The target is the phosphatase NudJ from Pseudohongiella nitratireducens.

Target sequence: MASNRTWFPHSTVAVIVEHPEDSTLPADDRRFLMVEEMEGDVRVLNQPAGHMEDEETILQAAVREALEETGWEVAPTGLIGIYQLEISKQADPALPTVERKTYIRFAFVAKAVAHHPDMALDEDILRADWFTLKEINSAPHLRSPIVKQAILDYLDGAAYPLSLLRTCKWSQHF

Starting binder sequence: MRRRRPRKVRVTIRPSSEASARDEALRALARYGVTADDVASGRYELIILWLDGFPPVYVYAFLRP

Co-folded model of the target and the binder:
């Protein structure tokens, strides 16, 4: 007997980290911590980002991904937004079938705290560096439209308190 | 017999105290072929990432260039 698939979204996190010396610069010159990574054969630019793992909170996932993808320890200071991305792709070009994926991205603003420049990054990360907003706007490929939108929302002053995020750990005994 | 050294290892620990965390980290890393001497000698750099809230303390060991 074949089992039915259960749908659930991809739960992901990202950090917007602005360079600490840039807050007084013109917007185009302000720099953000970004990663270049491979998606298939395409080089894409993204925030430090990834899936939540088991046994961690949303906030812990964001701090972990920033370290693993960039070598930076970061301290989140606010939630910029929660972004839903709906992706449609044709799974088989010979068929009309369209696959859909849903991503929920929790995007945080965070401060850079400590750098580990010799840390070995994940294999699919080509580099991590500070990119100007001008460079980000000119990039031929962003990981998704949310990458740019989250930076724009940050620049417009979006920030919600981290206390919005609550975690309850519950051990049931019957 | 020497095993090949891993380039990077991540482990998760739940230390009983801040004072014991480094020893617990080294014991966890030993299961993946990174010894205390590897870290003490500087062949590996050790990062212990403390996260507020629930449990994981992430431990990274990576070969120095």
């Amino acid at each position: 007997m074949a089992s039915n698939r259960t749908w659930f979204p991809h739960s992901t996190v990202a950090v917007i980290v602005e360079h600490p010396e840039d807050s007084t610069l013109p917007a185009d010159d302000r720099r953000f911590l970004m990663v270049e990574e491979m998606e298939g054969d395409v080089r894409v630019l993204n925030q430090p980002a990834g899936h939540m793992e088991d046994e961690e909170t949303i906030l812990q996932a964001a701090v972990r991904e920033a370290l693993e993808e960039t070598g930076w320890e970061v301290a989140p200071t606010g939630l910029i937004g929660i972004y839903q991305l709906e992706i449609s792709k044709q799974a088989d070009p010979a068929l009309p079938t369209v696959e859909r994926k849903t991503y929920i991205r929790f995007a945080f603003v965070a401060k850079a705290v400590a750098h580990h420049p010799d840390m070995a990054l994940d294999e699919d990360i080509l580099r991590a560096d500070w990119f100007t907003l001008k460079e980000i706007n000119s990039a031929p490929h962003l990981r998704s439209p949310i990458v740019k939108q989250a930076i724009l929302d940050y620049l417009d002053g979006a920030a919600y308190p981290l206390s919005l995020l609550r975690t309850c750990k519950w051990s049931q005994h019957f | 017999m020497r095993r090949r050294r891993p380039r990077k290892v991540r482990v998760t620990i739940r230390p009983s105290s801040e004072a014991s965390a480094r020893d617990e980290a080294l014991r966890a890393l030993a299961r993946y072929g990174v010894t205390a001497d590897d870290v003490a000698s500087g062949r590996y750099e050790l990062i212990i990432l403390w996260l507020d809230g629930f449990p994981p303390v992430y431990v990274y060991a990576f070969l120095r260039p």

All structures and binding outcomes described here are computational predictions, and none has been measured.

The first candidate carries the substitution L49Q and is predicted to match the starting design. The binder's Leu49, in a loop, rests against the target's Val63, Leu67 and Glu73, whereas glutamine only grazes Val63, Arg64 and Leu67. A polar amide is a less natural partner for valine and leucine, but small rearrangements nearby, including a hydrogen bond from the binder's Glu45 to the target's His116, may offset the lost packing. The starting sequence remains the working design.

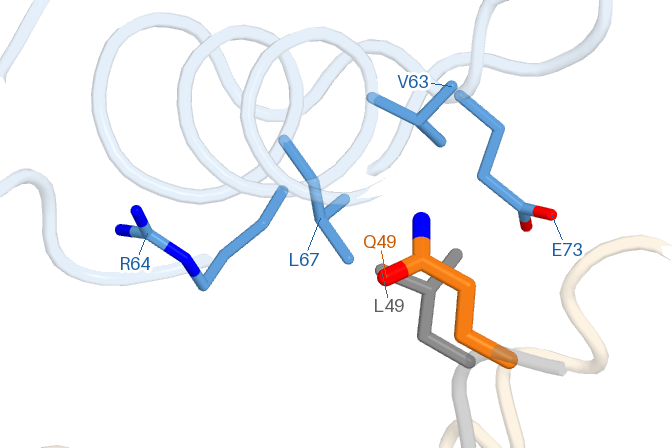
L49Q beside the target's Val63, Arg64, Leu67 and Glu73, with the old side chain in gray, the new one in orange and target residues in blue. Here and below, any dashes link polar atoms that lie close in one sampled model; the text counts only contacts that most of the models share.

With E45S, L51M and Y60R, the predicted grip on the target loosens sharply. In the working design, Glu45 lies near the target's like-charged Asp118, Leu51 touches its Gln60 and Val63, and Tyr60 lies against its Leu67, Glu68 and Met119 while hydrogen bonding to Glu68. The candidate cannot be placed reliably, so its new contacts are unknown, and this comparison cannot apportion the loss.

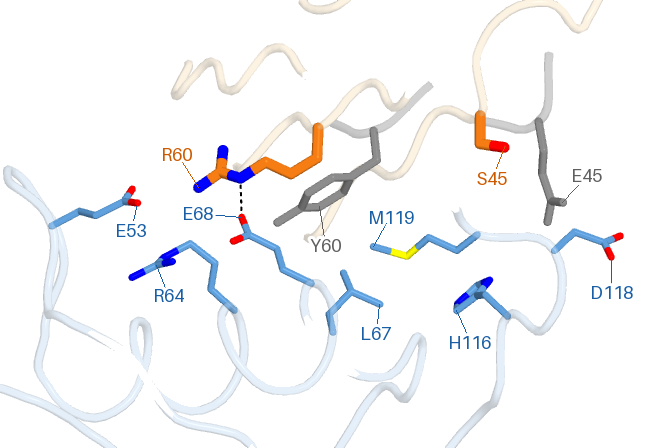
Y60R and E45S with the target's Leu67, Glu68, His116, Asp118 and Met119.

The variant combining I47V and R64K looks, in the model, like a better binder than the working design. On the binder's second strand, the smaller Val47 keeps contact with the target's His116 but gives up Met119. Near the binder's C-terminus, Lys64 forms a salt bridge with the target's Asp118, which arginine had only brushed. This charge pairing is a plausible source of the gain, though neither substitution is tested alone. Both are carried forward.

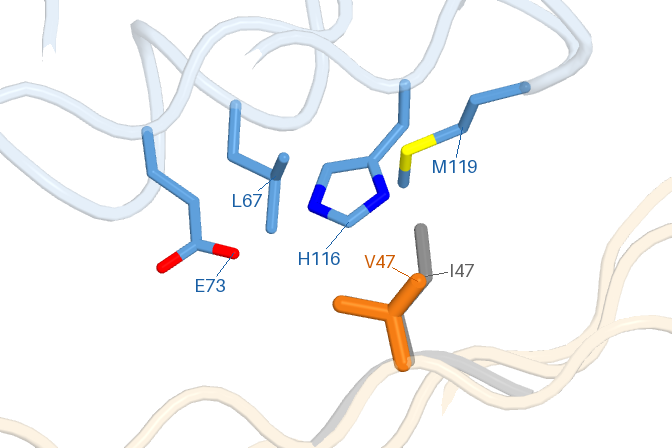
I47V among the target's Leu67, Glu73, His116 and Met119.

The computed verdict on Y58R is reduced binding. Tyr58, on the binder's third strand, hydrogen bonds to the target's Glu56 and lies against its Arg64. Arginine adds salt bridges to Glu53 and Glu56 and a hydrogen bond to the backbone of Asp54, but brings positive charge close to that same Arg64. The binder's Asp52 also loses a backbone hydrogen bond to the target's Gln60. These costs may outweigh the new charge pairs in this setting, and the working design keeps tyrosine.

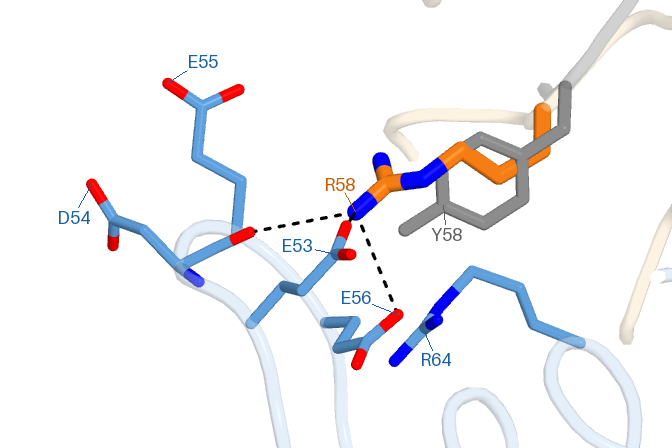
Y58R with the target's Glu53, Asp54, Glu55, Glu56 and Arg64.

The candidate with F54M and Y60F is expected to associate about as readily as the working design. The binder's Phe54 touches the target's Lys169 and makes a backbone hydrogen bond to its Gln60, whereas methionine merely skims Gln60. Phe60 loses the hydrogen bond to the target's Glu68 but preserves the ring contacts with Leu67, Glu68 and Met119. The ring therefore seems more important than its hydroxyl, although new contacts from the binder's Lys8 and Arg10 may mask a cost. Neither substitution is retained.

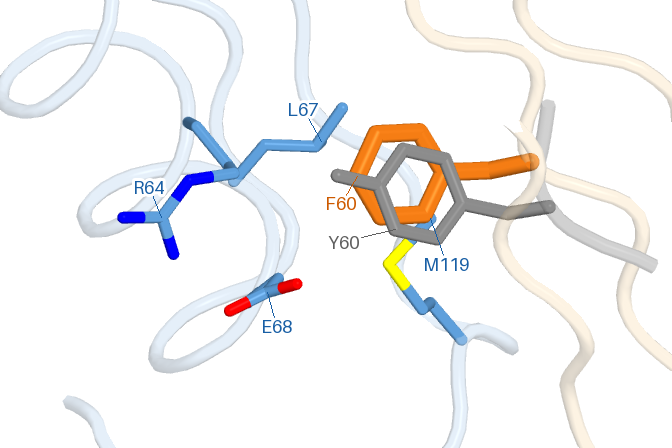
Y60F against the target's Arg64, Leu67, Glu68 and Met119.

F62Y is predicted to outperform the working design. Phe62, on the binder's third strand, lies against the target's Asp118 and Met119. Tyrosine keeps those contacts and extends to His116, which it both touches and hydrogen bonds. The hydroxyl appears to supply a polar partner for the histidine without sacrificing aromatic packing. Elsewhere, the binder's Pro55 gains a backbone hydrogen bond to the target's Lys169. Tyr62 joins the working design.

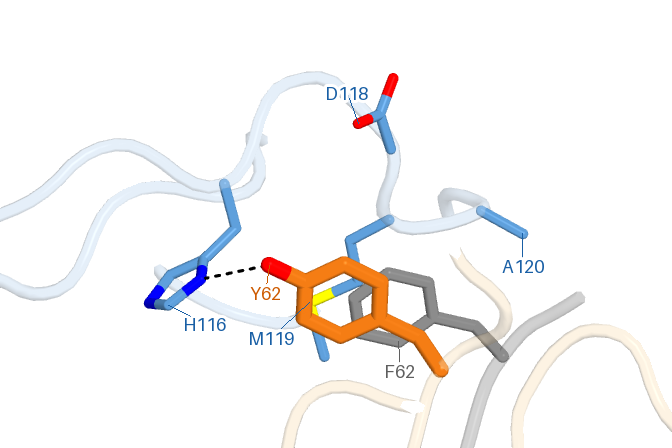
F62Y with the target's His116, Asp118, Met119 and Ala120.

Under R14K and Y62F together, the modelled grip loosens greatly. The binder's Arg14, in a loop, forms a salt bridge with the target's Glu55, which the shorter lysine scarcely reaches. Phe62 retains Asp118 and Met119 on the target but loses His116. Polar anchors in separate parts of the interface thus disappear together, which probably explains the size of the drop. The pair is discarded.

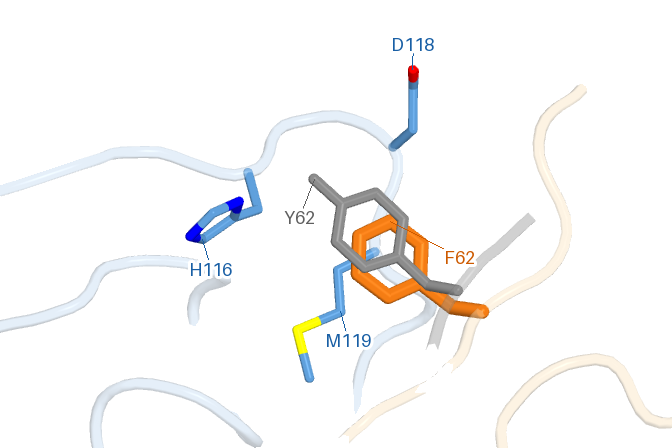
Y62F beside the target's His116, Asp118 and Met119.

Y60R on its own looks like a far worse binder in the prediction, and is not kept. No dependable bound arrangement emerges once the tyrosine's contacts with the target's Leu67, Glu68 and Met119 are removed. Arginine could in principle pair with Glu68, but a flexible, charged chain is probably a poor replacement for a ring covering leucine and methionine. This substitution could by itself account for the earlier loss with E45S and L51M.

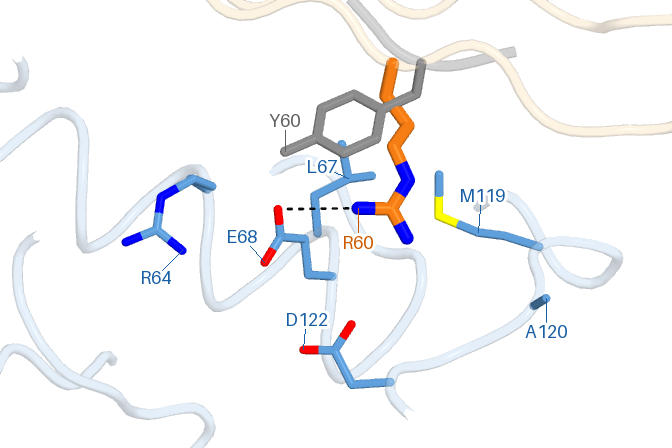
Y60R with the target's Arg64, Leu67, Glu68 and Met119.

For P55H with Y62H, the computed verdict is reduced binding. The binder's Pro55 makes a backbone hydrogen bond to the target's Lys169, while histidine there makes only glancing contact with Glu55, Gln60 and Lys169, and the neighboring binder loop residues lose contacts too. His62 still meets the target's Asp118 and Met119 but no longer engages His116, perhaps because it is shorter than tyrosine. Either change could contribute, and neither is adopted.

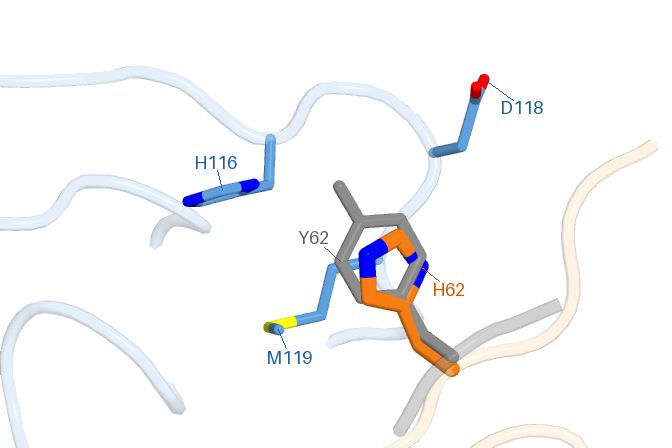
Y62H with the target's His116, Asp118 and Met119.

The candidate carrying K8R, W50P and Y58R is expected to associate more readily than the working design. On the binder's first strand, Arg8 preserves lysine's salt bridge to the target's Asp122, its hydrogen bond to the Ala120 backbone and its packing with Met119 and Ala120. It also reaches Glu68, touching the residue and hydrogen bonding to its backbone, as suits arginine's broader donor group. Pro50 lightly meets the target's Gln60 and Val63, where tryptophan had no stable contact, and may stiffen the loop. Arg58 again pairs with the target's Glu53 and Glu56.

Since Y58R alone was unfavorable in an earlier background, either its surroundings now suit it or the other changes outweigh its cost. All three substitutions enter the working design.

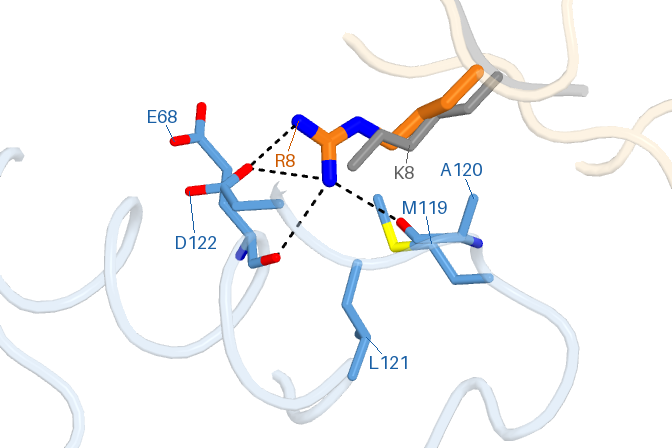
K8R with the target's Glu68, Met119, Ala120, Leu121 and Asp122.

The set P55R, Y60R and Y62F is predicted to underperform the working design by a wide margin, and yields no trustworthy complex. The binder's Pro55 by now only skims the target's Thr57 and Gln60, but the other changes remove the ring at position 60 and the hydroxyl that bonds to the target's His116. Given the behavior of Y60R alone, little can be learned about Arg55.

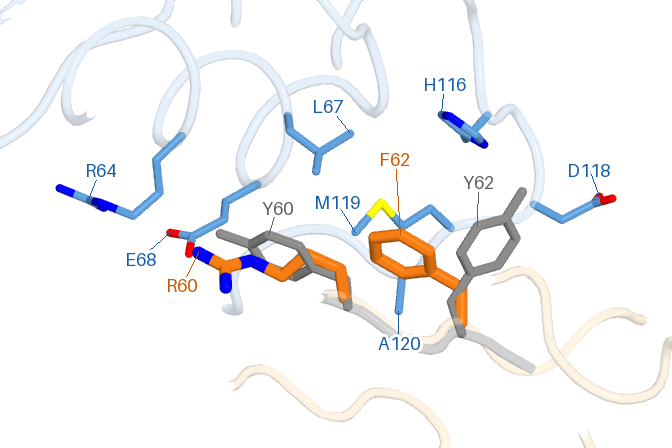
Y60R and Y62F, laid onto the earlier design's pose, with the target's Leu67, Glu68, His116, Asp118 and Met119.

With R8W, F54N and Y60R, the computed grip again loosens sharply, and the binder's position is unresolved. Tryptophan cannot reproduce Arg8's salt bridge to the target's Asp122, and asparagine removes the ring that touches the target's Lys169. The presence of Y60R, however, prevents a separate judgment on either.

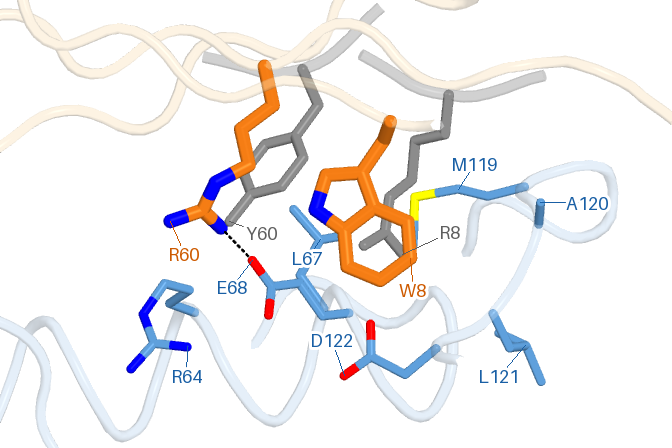
R8W and Y60R with the target's Leu67, Glu68, Met119, Ala120 and Asp122.

The R8T variant looks like a much worse binder in the model. Arginine spans the target's Glu68, Met119, Ala120 and Asp122, whereas threonine keeps only a faint contact with Ala120. Because the substitution stands alone, it is good evidence that position 8 is an anchor, probably requiring both length and positive charge. Arg8 stays.

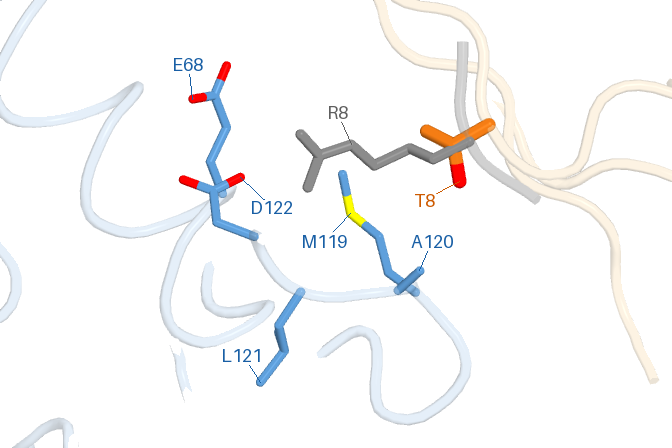
R8T with the target's Glu68, Met119, Ala120, Leu121 and Asp122.

The predicted verdict on F54H with Y62E is greatly reduced binding, with no reliable placement on the target. The binder gives up Phe54, which touches the target's Lys169, and Tyr62, which covers its His116, Asp118 and Met119. Glutamate would put negative charge beside Asp118, a plausible cause of the loss, although its effect cannot be separated from that of His54.

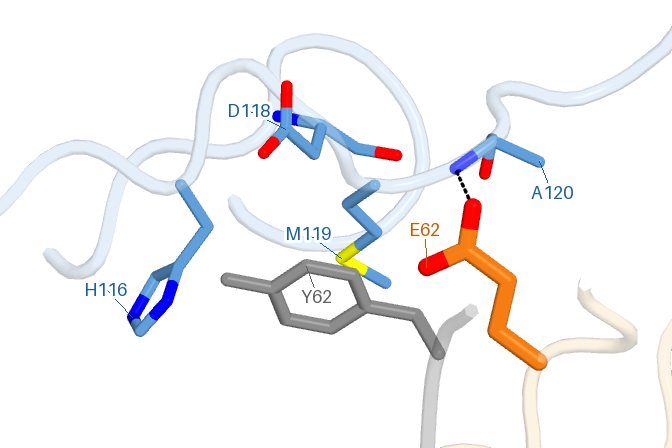
Y62E with the target's His116, Asp118, Met119 and Ala120.

The candidate with E45L, D52K and P56G is expected to associate far less readily than the working design. Leu45 gains packing with the target's His116 and Met119, where glutamate hardly reached His116. However, Lys52 trades aspartate's hydrogen bond to the target's Thr57 and contact with Gln60 for contacts with Leu59 and Leu162. Gly56 loses proline's contact with the target's Glu55 and its backbone hydrogen bond to Gln60. The binder shifts, and its Arg8 forms different salt bridges. A more flexible, less anchored loop may underlie this movement.

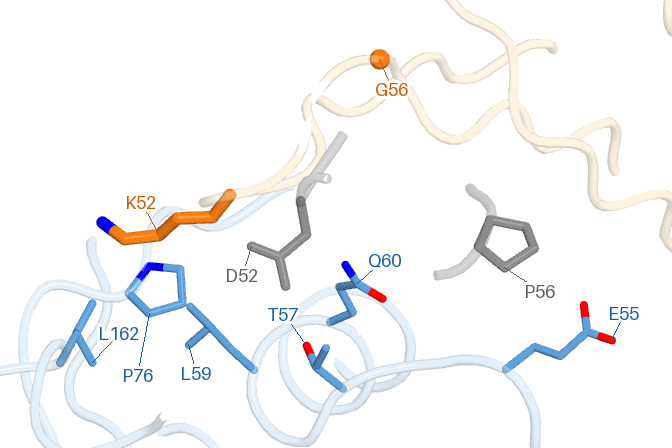
D52K and P56G with the target's Glu55, Thr57, Leu59, Gln60 and Leu162.

R58N combined with Y60F is predicted to fall far short of the working design. Asparagine, short and neutral, loses the salt bridges to the target's Glu53 and Glu56 and only grazes Gln60. The binder shifts, leaving Phe60 against the target's Arg64 instead of Leu67, Glu68 and Met119. Because Y60F was tolerated earlier, suspicion falls on Asn58 or on the combination, which removes polar anchors from neighboring sites on one strand.

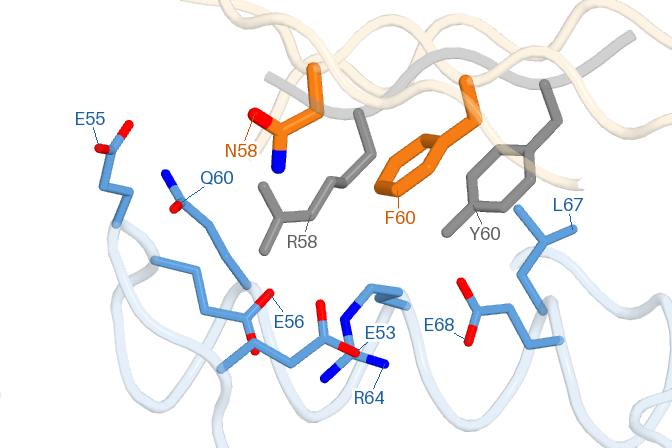
R58N and Y60F with the target's Glu53, Glu56, Gln60, Arg64, Leu67 and Glu68.

With R10E, E45F and Y60N, the modelled grip loosens greatly, and no bound arrangement is dependable. Arg10, on the binder's first strand, forms salt bridges with the target's Glu53 and Glu68, which glutamate would be expected to repel. Asn60 removes the central ring, while Phe45 replaces a residue with little target contact. The charge reversal and the missing ring are both credible causes.

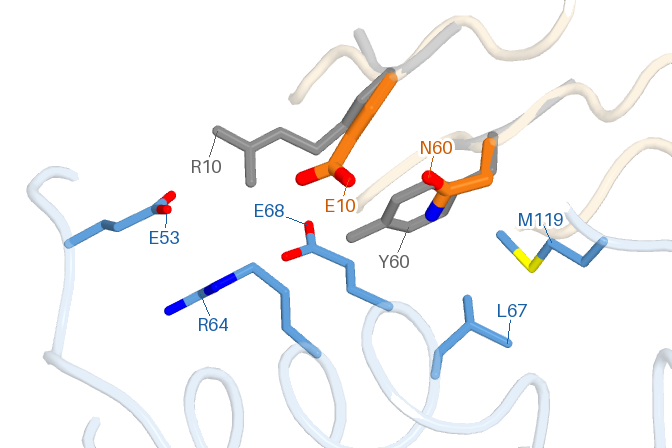
Y60N and R10E, laid onto the earlier design's pose, with the target's Glu53, Arg64, Leu67, Glu68 and Met119.

Y62F alone looks like a worse binder in the prediction. Phenylalanine still touches the target's His116, Asp118 and Met119, but the hydrogen bond to His116 is gone, supporting a real role for the hydroxyl. The loss is smaller than with R14K alongside, which suggests that the binder's Arg14 also matters, although the backgrounds differ. Tyr62 is retained.

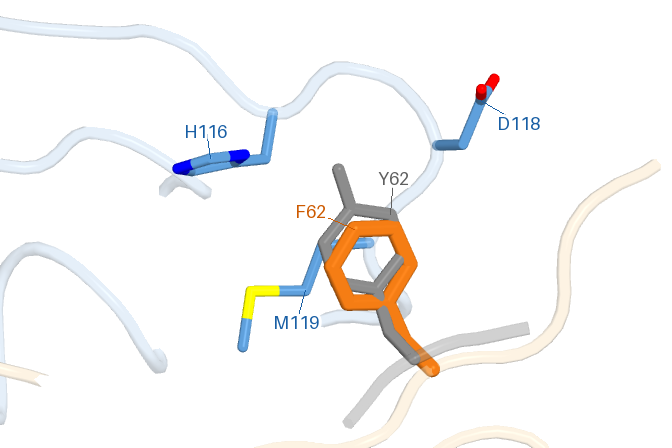
Y62F against the target's His116, Asp118 and Met119.

The computed verdict on L49F is reduced binding. Leucine rests against the target's Val63, Arg64 and Leu67, and phenylalanine loses Leu67. The binder's Val47 also leaves the target's Glu73, and its Arg58 loses the hydrogen bond to the Asp54 backbone. Since glutamine was tolerated here, the difficulty is probably the ring's bulk against this helix. Leucine stays.

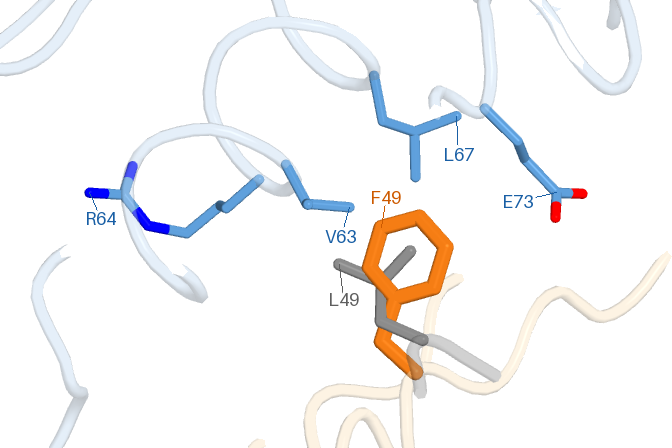
L49F with the target's Val63, Arg64, Leu67 and Glu73.

The best design overall therefore carries K8R, I47V, W50P, Y58R, F62Y and R64K. It has a confidently modelled interface and is predicted to bind far better than the starting design.

Final binder sequence: MRRRRPRRVRVTIRPSSEASARDEALRALARYGVTADDVASGRYELVILPLDGFPPVRVYAYLKP

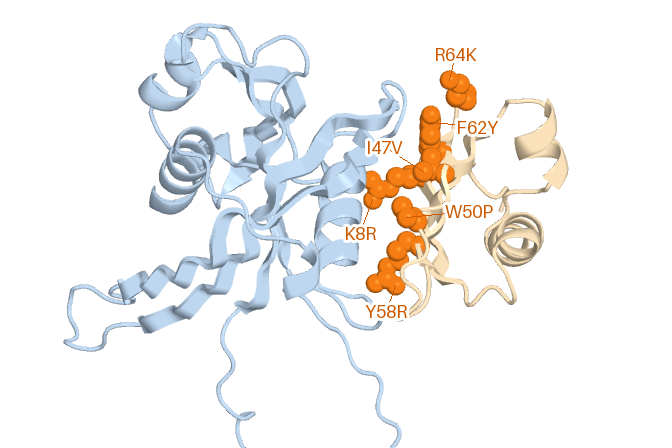
The final complex, with the target in pale blue, the binder in pale orange and side chains that differ from the start as orange spheres.

Against this target, the predictions favor aromatic packing flanked by long, positively charged side chains. The best-supported binder positions are 60, which needs a ring over the target's Leu67, Glu68 and Met119; 62, where tyrosine adds a hydrogen bond to His116; and 8, where arginine reaches Asp122 and the nearby backbone. With less direct support, they favor Arg10, Arg14 and Lys64 in the binder, facing the target's Glu53 and Glu68, Glu55, and Asp118 respectively. The binder's Arg58 complements the acidic loop but lies near the target's Arg64, and its value appears to depend on context.

The predictions also favor a moderately sized side chain at binder position 49 and, tentatively, keeping Asp52 and Pro56 in the adjoining loop. They argue against arginine at 60, a short residue at 8, loss of the hydroxyl at 62 and a bulky ring at 49 and, on evidence from combined substitutions only, against negative charge at 10 or 62.